# Pairing a small binder with the strand and helix of a restriction endonuclease domain

Target, a BsuBI/PstI restriction endonuclease domain-containing protein from bacteria: MVLIPVELPSRKTIRISPGGQNPLIKQIVEDFCSRFVPGGLIVYIGDAENKFLHLEDEYLKRLGVVIPPPAKMPDVIVHHVNKNWLVLVEAVTSAGPVDAKRRKELKELFSGCTAGLVFVTAFAGREAMRSFLPQISWETEVWIAEDPDHLIHFNGERFLGPYPDVMPLPIQGQQ

Starting binder, a 65-residue minibinder: MSIIIHRYGGRHIPLDVSELVRRFEEFLEENKDKLSEEEFKKLKKDYNEFVAEIIEAALDYLDEN

Backbone model:
């Protein structure tokens, strides 16, 4: 079995199997996080064959997050340290997007969290996004690995949640 | 309600779909007695495909500009 490398923001490398949603998970960690969660700490990476590939358990506890088993974890969790946002990413290759039910489940699961919650659905390509569009919840974000430079905000209420108008834009200007 | 597309290192494009959503929902409500379940499903499917096309056009624009 040929494992694929995933470089974490810390410059550490983990190796994951090439199947399932793992290629998309690699793109989330390397391409999404570097663009939209600069300086972020990868707190959790899930795996279909194992419970997880990476877990910062004490870090989650310090953020007020206690996950009772058998909770369904999002595929990747990254903490935007500077903004104090906990970014929860679902990779859509085997599970559905962050729909209204899933958003509520995640909000309840992370209800003790002291960081603001951001919900992201990641698709490999535009075709997948198109087919799941009706299920995507308002007040969530969408990222397409095929178009990695763009983040699509589904803002149901402009002034609710951590993201209504304050996406971290890297370097482009002072705010 | 709006969809906003932010380009990394660049600009954002607001897609204000709130009026479109409101008008479509109003149309469905006003015509619910005149439409079959199959017609409702097709209209919703066509509407969602149209919204996806608008999003993809905005992505293409940002990639080119």
């Amino acid at each position: 079995m040929v494992l694929i490398p995933v470089e974490l923001p810390s410059r550490k490398t983990i190796r994951i199997s090439p199947g399932g949603q793992n290629p998309l998970i690699k793109q989330i960690v390397e391409d999404f996080c570097s663009r939209f969660v600069p300086g972020g700490l990868i707190v959790y990476i899930g795996d279909a064959e194992n419970k997880f590939l990476h877990l910062e358990d004490e870090y989650l506890k310090r953020l007020g997050v206690v996950i009772p088993p058998p909770a369904k974890m999002p595929d990747v969790i990254v903490h935007h340290v500077n903004k104090n946002w906990l970014v929860l990413v679902e990779a859509v290759t085997s599970a559905g997007p962050v729909d209204a039910k899933r958003r509520k489940e995640l909000k309840e699961l992370f209800s003790g969290c002291t960081a603001g919650l951001v919900f992201v659905t990641a698709f490999a390509g535009r075709e997948a996004m198109r087919s799941f569009l009706p299920q995507i919840s308002w007040e969530t974000e969408v990222w397409i690995a095929e178009d990695p430079d763009h983040l699509i905000h589904f803002n149901g209420e402009r002034f609710l949640g951590p993201y209504p108008d304050v996406m971290p834009l890297p370097i482009q200007g002072q705010q | 309600m709006s969809i906003i597309i932010h380009r990394y290192g660049g600009r954002h494009i607001p897609l204000d779909v709130s009026e479109l959503v409101r008008r479509f929902e109003e149309f469905l409500e006003e015509n619910k007695d005149k439409l079959s379940e199959e017609e409702f499903k097709k209209l919703k499917k066509d509407y969602n495909e149209f919204v996806a096309e608008i999003i993809e056009a905005a992505l293409d624009y940002l990639d080119e500009n």

The site on the target combines a strand, a helix and nearby loops. Strand residues H150 to N155 offer an exposed edge, and the binder's strand 1 lies along it: binder residues S2, I4 and H6 form backbone hydrogen bonds with target N155, H153 and L151. The binder's helix 2 covers the target helix that carries R126, M129, R130, L133 and P134. Around these lie target W138, D147 and D149 in loops, and R35 and F36 in another helix. The site is therefore mixed, with greasy patches beside two arginines and two aspartates.

All structures and binding outcomes described here are computed, not measured in a laboratory.

## Helix 2 and the strand 1 edge

Problem: Binder L59, on helix 2, packs on target R126, H150 and I152. What does the mutation L59I do?

Solution: L59I is predicted to be beneficial, and it is carried into the parent sequence. I59 packs on target D147 and H150 instead, while binder D63 loses its salt bridge with R126. Elsewhere, binder V17 gains contact with W138 and I55 with I152. Leucine and isoleucine are equally greasy and similar in size, so the contacts alone do not explain the gain.

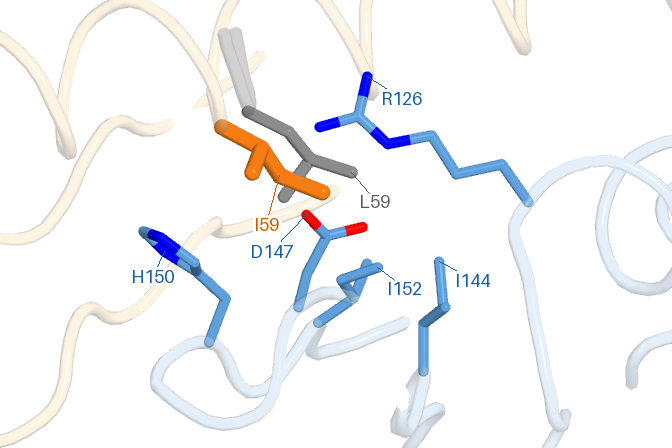
L59I with target residues R126, I144, D147, H150 and I152; the old side chain is gray, the new one orange and the target blue. The close-ups each come from a single predicted structure, whose polar contacts are dashed; the discussion ignores those that don't recur across predictions.

Problem: Binder R7 forms a salt bridge with target D149, E49 hardly contacts R130, and D63 hydrogen-bonds to H150. How does the variant R7L + E49M + D63E compare?

Solution: Its predicted affinity is lower, so the parent sequence stands. L7 still packs on D149 and H150 but cannot form the salt bridge. M49 gains packing on target R130, and E63 keeps the hydrogen bond to H150. Placing an uncharged side chain beside acidic D149 is a plausible cost, though the three mutations are not separated.

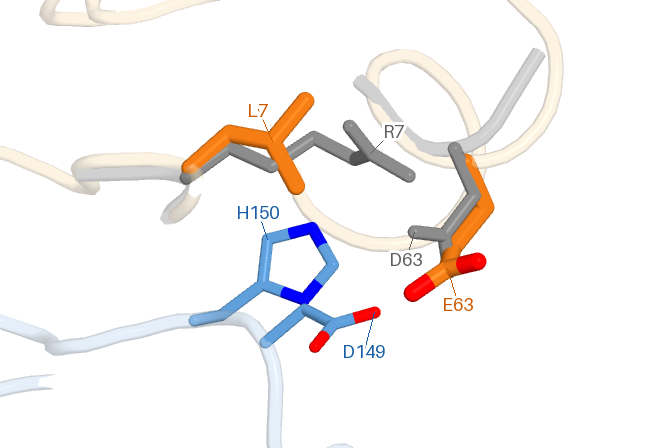
D63E and R7L beside target residues D149 and H150.

Problem: Binder N48 packs on target P134, E49 sits near R130, and E56 packs on R126 and forms a salt bridge with R130. What follows from N48E + E49Q + E56K?

Solution: The variant is predicted to be strongly deleterious, and none of it is kept. The model no longer places the binder reliably, so there are no new contacts to interpret. K56 would bring positive charge towards two target arginines, and repulsion there may contribute.

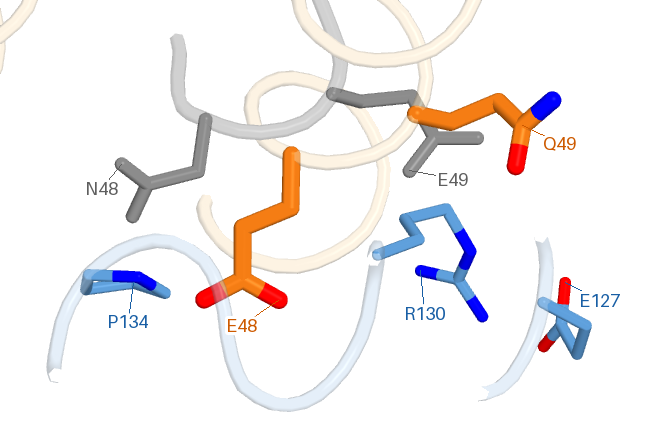
N48E and E49Q with target residues E127, R130 and P134.

Problem: Binder I55 packs on target I152. Can this position take a long, charged side chain, as in I55R?

Solution: I55R is predicted to be strongly deleterious, and the parent sequence keeps I55. This single mutation is enough to cost the model its dependable binding pose. The likely reason is that a charged arginine is a poor match for the greasy surface of I152.

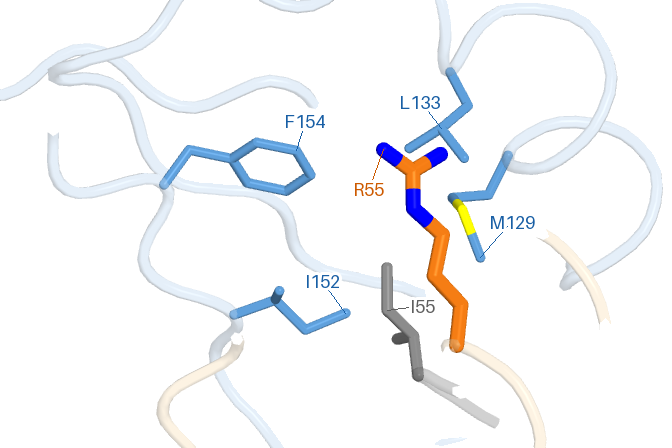
I55R, with the variant laid onto the earlier design's pose, near target residues M129, L133, I152 and F154.

Problem: Binder M1 packs on target W138 and G156. What happens when M1S is joined by E49L and D63E?

Solution: Predicted affinity is lower, and the parent sequence is unchanged. S1 keeps W138 but loses G156, L49 has no lasting target contact, and E63 retains its hydrogen bond to H150. The salt bridges from binder R7 to D149 and from E53 to R130 also disappear, while E56 gains one with R126. Serine is smaller and more polar than methionine, so weaker cover of W138 may be part of the loss.

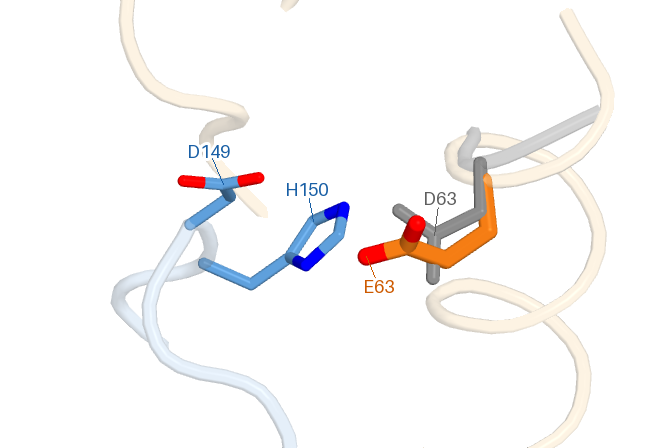
D63E beside target residues D149 and H150.

## Strand 1, its following loop and the facing helices

Problem: Binder H6 pairs with target L151 through its backbone and hydrogen-bonds to H153 through its side chain. E56 forms a salt bridge with R130, and S18 has no steady target contact. How does H6L + S18H + E56Y fare?

Solution: This variant is predicted to be strongly deleterious and is set aside. L6 keeps the backbone bond with L151 and packs on L160, but its greasy side chain cannot replace the hydrogen bond to H153, a probable cost. Y56 gives up the salt bridge, yet its side chain hydrogen-bonds to the backbone of R126 and R130 and packs on R126, M129 and R130. H18 remains without steady contact. The mutations' separate effects are unknown.

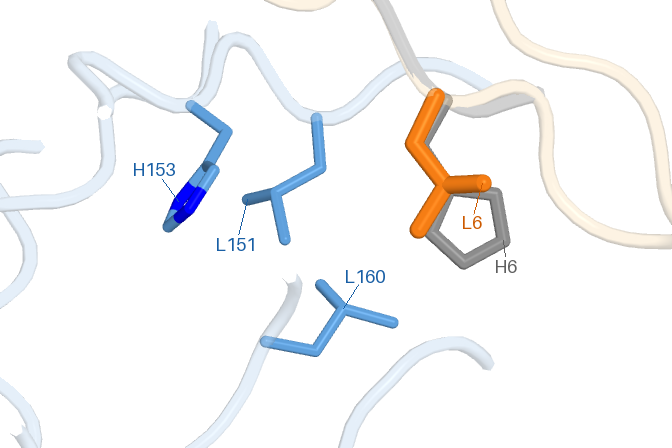
H6L with target residues L151, H153 and L160.

Problem: Binder I4 pairs with and packs on target H153, I55 packs on I152, and E49 sits at the margin near R130. What is the effect of the conservative set I4L + E49D + I55V?

Solution: It is predicted to be strongly deleterious, so the parent sequence remains in place. L4 keeps its backbone bond with H153 and adds packing on F159, V55 still packs on I152, and D49 has no steady contact. With so much preserved, the contacts do not explain the size of the drop.

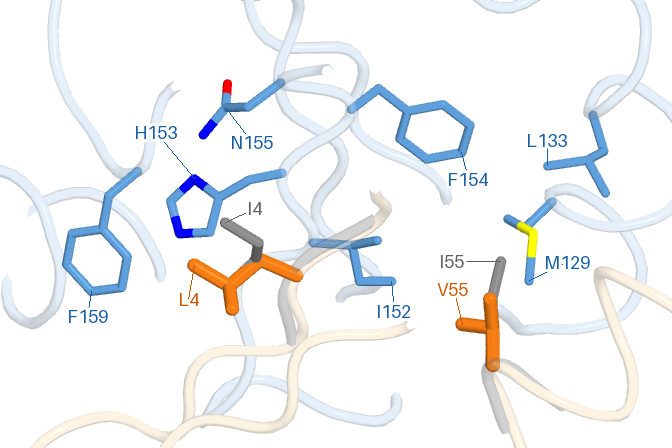
I4L and I55V with target residues M129, L133, I152, H153, F154, N155 and F159.

Problem: Binder Y8 packs on target R35, F36 and D149 and pairs with D149 through its backbone. V21, on helix 1, has no steady contact. How does H6E + Y8V + V21F compare?

Solution: The variant is predicted to be beneficial, and all three mutations join the parent sequence. E6 keeps both the backbone bond with L151 and the side-chain bond to H153, and adds packing on F159. V8 gives up R35 but keeps F36 and the backbone bond with D149. F21 now packs on W138, while V17 leaves it. The larger aromatic F21 may help cover that tryptophan, although the gain belongs to the set.

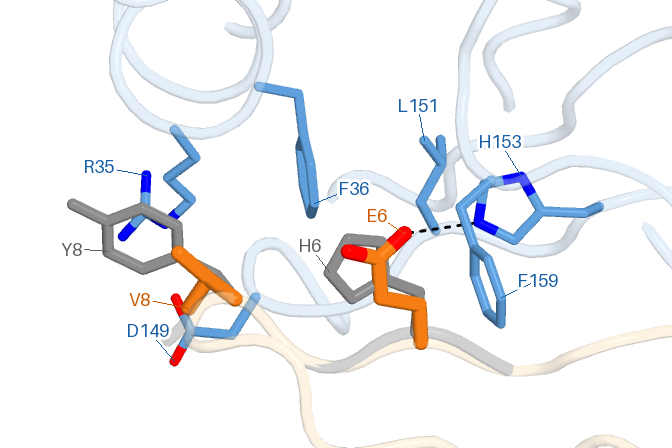
H6E and Y8V with target residues R35, F36, D149, L151, H153 and F159.

Problem: In this parent sequence, binder R7 forms a salt bridge with target D149, while E49 and E56 both form one with R130. What does R7P + E49L + E56D do?

Solution: Predicted affinity is much lower, and the parent sequence is retained. No trustworthy pose emerges, so the fate of each contact is unclear. Proline generally fits poorly within a strand, which makes P7 one plausible contributor.

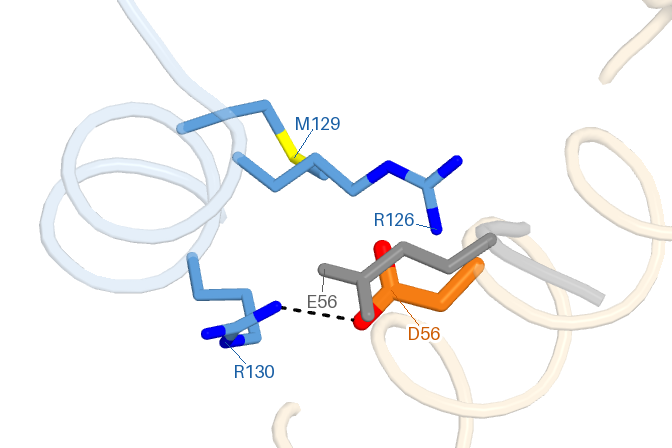
E56D with target residues R126, M129 and R130.

Problem: Binder I3 packs on target W138 and F154, H12 on F159, and I59 on D147 and H150. Does the interface tolerate I3R + H12R + I59V?

Solution: It is predicted not to: the combination is strongly deleterious and is not carried forward. Again the model finds no reliable pose. Charged R3 is an unlikely partner for greasy W138 and F154, but the test does not isolate it.

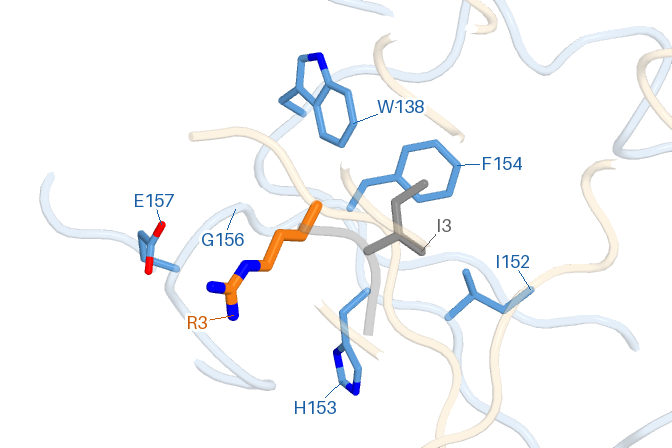
I3R with target residues W138, I152, H153, F154, G156 and E157.

Problem: Binder S2 pairs through its backbone with target N155 and G156, I5 makes only slight contact with L151 and I152, V8 packs on F36 and D149, and E49 forms a salt bridge with R130. What results from S2Y + I5L + V8A + E49I?

Solution: The variant is predicted to be deleterious, leaving the parent sequence as it is. Y2 keeps both backbone bonds, L5 packs on I152, and A8 holds its earlier contacts and adds R35. I49, however, has no steady contact. Its greasy side chain cannot pair with positively charged R130, which may account for some of the loss.

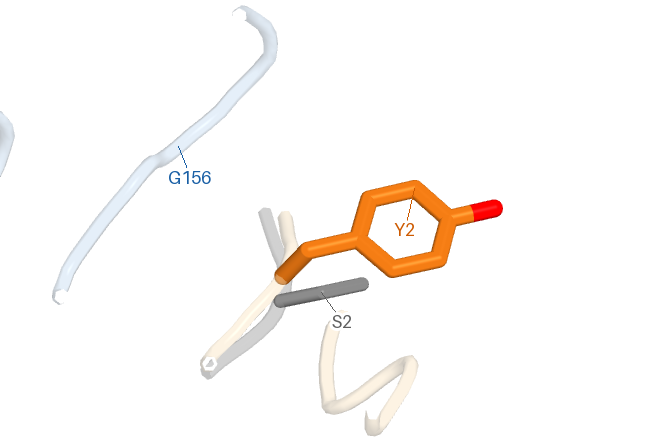
S2Y beside target residue G156.

## Strand 1 and the helix 2 face

Problem: Binder N48 packs on target P134, and E56 combines packing on R126 with a salt bridge to R130. How does S2N + N48Y + E56F compare?

Solution: The set is predicted to be beneficial and becomes part of the parent sequence. N2 keeps the backbone bond with N155 but not the one with G156. Y48 packs on both L133 and P134, and F56 exchanges the salt bridge for packing on R126, M129 and R130. Binder E49 now packs on R130 instead of forming a salt bridge. A larger aromatic at position 48 plausibly covers more greasy surface, though no mutation is tested alone.

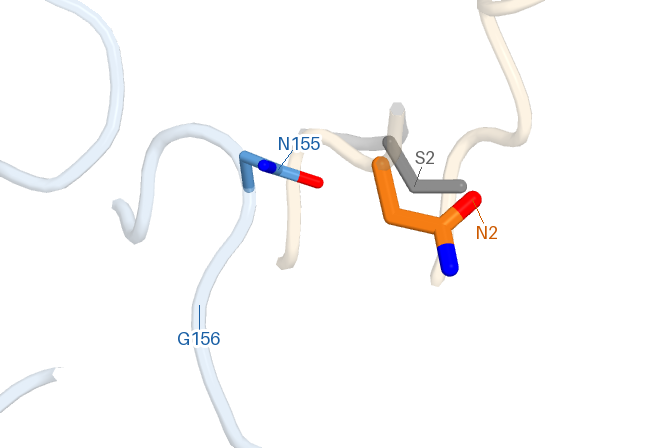
S2N with target residues N155 and G156.

Problem: Four mutations preserve the general character of their side chains: R7K, E49D, V51I and E53D. What is their combined effect?

Solution: Predicted affinity is higher, and all four enter the parent sequence. K7 keeps packing on target H150 but loses the salt bridge with D149. D49 forms a salt bridge with R130, D53 maintains one there, and I51 still packs on L133. The restored charge pairing at position 49 may help, but the credit is shared.

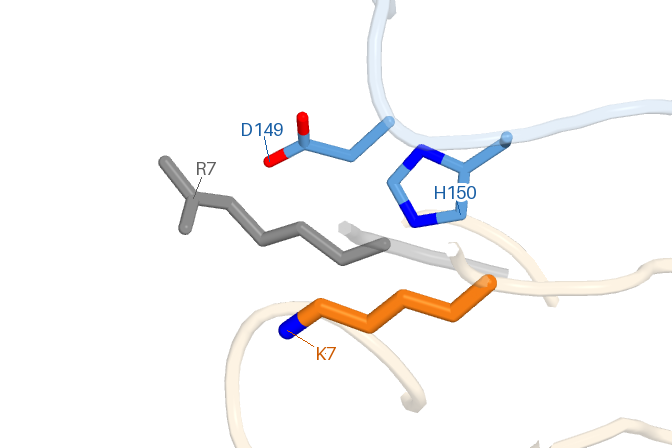
R7K with target residues D149 and H150.

## The early part of helix 2 and the strand 1 edge

Problem: Binder L43 has no steady contact with the target. What does L43A change?

Solution: L43A is predicted to be neutral, and the parent sequence keeps leucine. A43 makes no steady contact either, which fits the absence of any clear effect on binding.

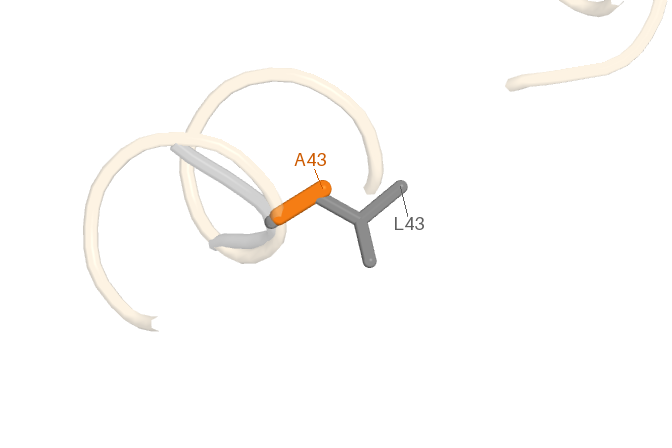
L43A, with the old binder laid onto the new pose; no target residue is close enough to be drawn.

Problem: Binder K41 also lacks steady target contact. Does removing its charge through K41A matter?

Solution: Hardly at all, since predicted affinity is about the same. The parent sequence retains K41. Neither side chain meets the target, consistent with a neutral result.

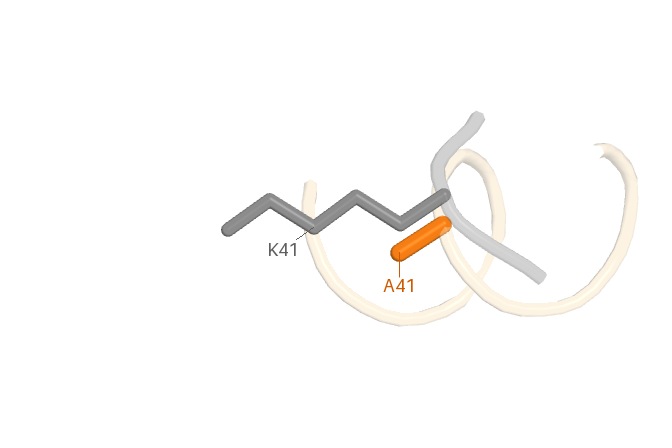
K41A, with no target residue close enough to be drawn.

Problem: Binder E6 pairs with target L151 through its backbone and hydrogen-bonds to H153 through its side chain, while I5 touches the strand lightly and H12 has no steady contact. What does I5V + E6V + H12E do?

Solution: The variant is predicted to be deleterious and is not adopted. V5 gains a backbone bond with H153, and E12 packs on F159. V6, however, loses both of E6's hydrogen bonds and only grazes H150 and L151. Valine's side chain cannot hydrogen-bond to H153, a likely contributor to the loss.

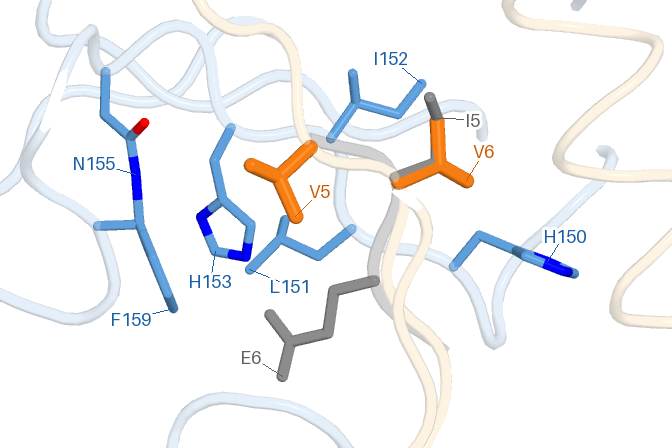
E6V and I5V, with the old binder laid onto the new pose, near target residues H150, L151, I152, H153, N155 and F159.

## The whole interface

The best design overall is the parent sequence that includes R7K + E49D + V51I + E53D. Its predicted affinity is far higher than that of the starting binder, and its modelled interface is confident.

Final binder: MNIIIEKVGGRHIPLDVSELFRRFEEFLEENKDKLSEEEFKKLKKDYYDFIADIIFAAIDYLDEN

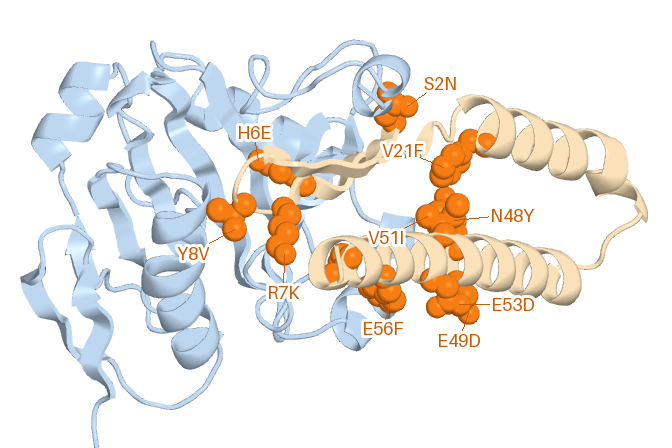
The whole final complex, with the target pale blue, the binder pale orange and the side chains that differ from the start shown as orange spheres.

What does this target want from a binder? Along strand 1, the predictions favor backbone pairing from positions 2, 4, 6 and 8. Position 6 appears to need a side chain that can hydrogen-bond to target H153: glutamate does so in the final design, while leucine and valine occur only in weaker combinations. Greasy residues at 1 and 3, with F21, suit W138. At position 7, a positive charge is favored over leucine or proline, even without a lasting salt bridge to D149.

On helix 2, the clearest lessons come from single mutations: isoleucine is favored over leucine at 59, and arginine is to be avoided at 55. Greasy side chains at 51 and 55 and tyrosine at 48 suit the surface around L133, P134 and I152. Acids at 49, 53 and 60 can pair with R130 or R126, though E49D appears in both a weaker and a stronger combination. Position 56 depends on context: phenylalanine works in the final design, while lysine, tyrosine and aspartate appear only in poor sets. Aspartate at 63 keeps a hydrogen bond to H150; glutamate does too, but only within weaker variants. Positions 41 and 43 look free to change to alanine, with little expected effect on binding.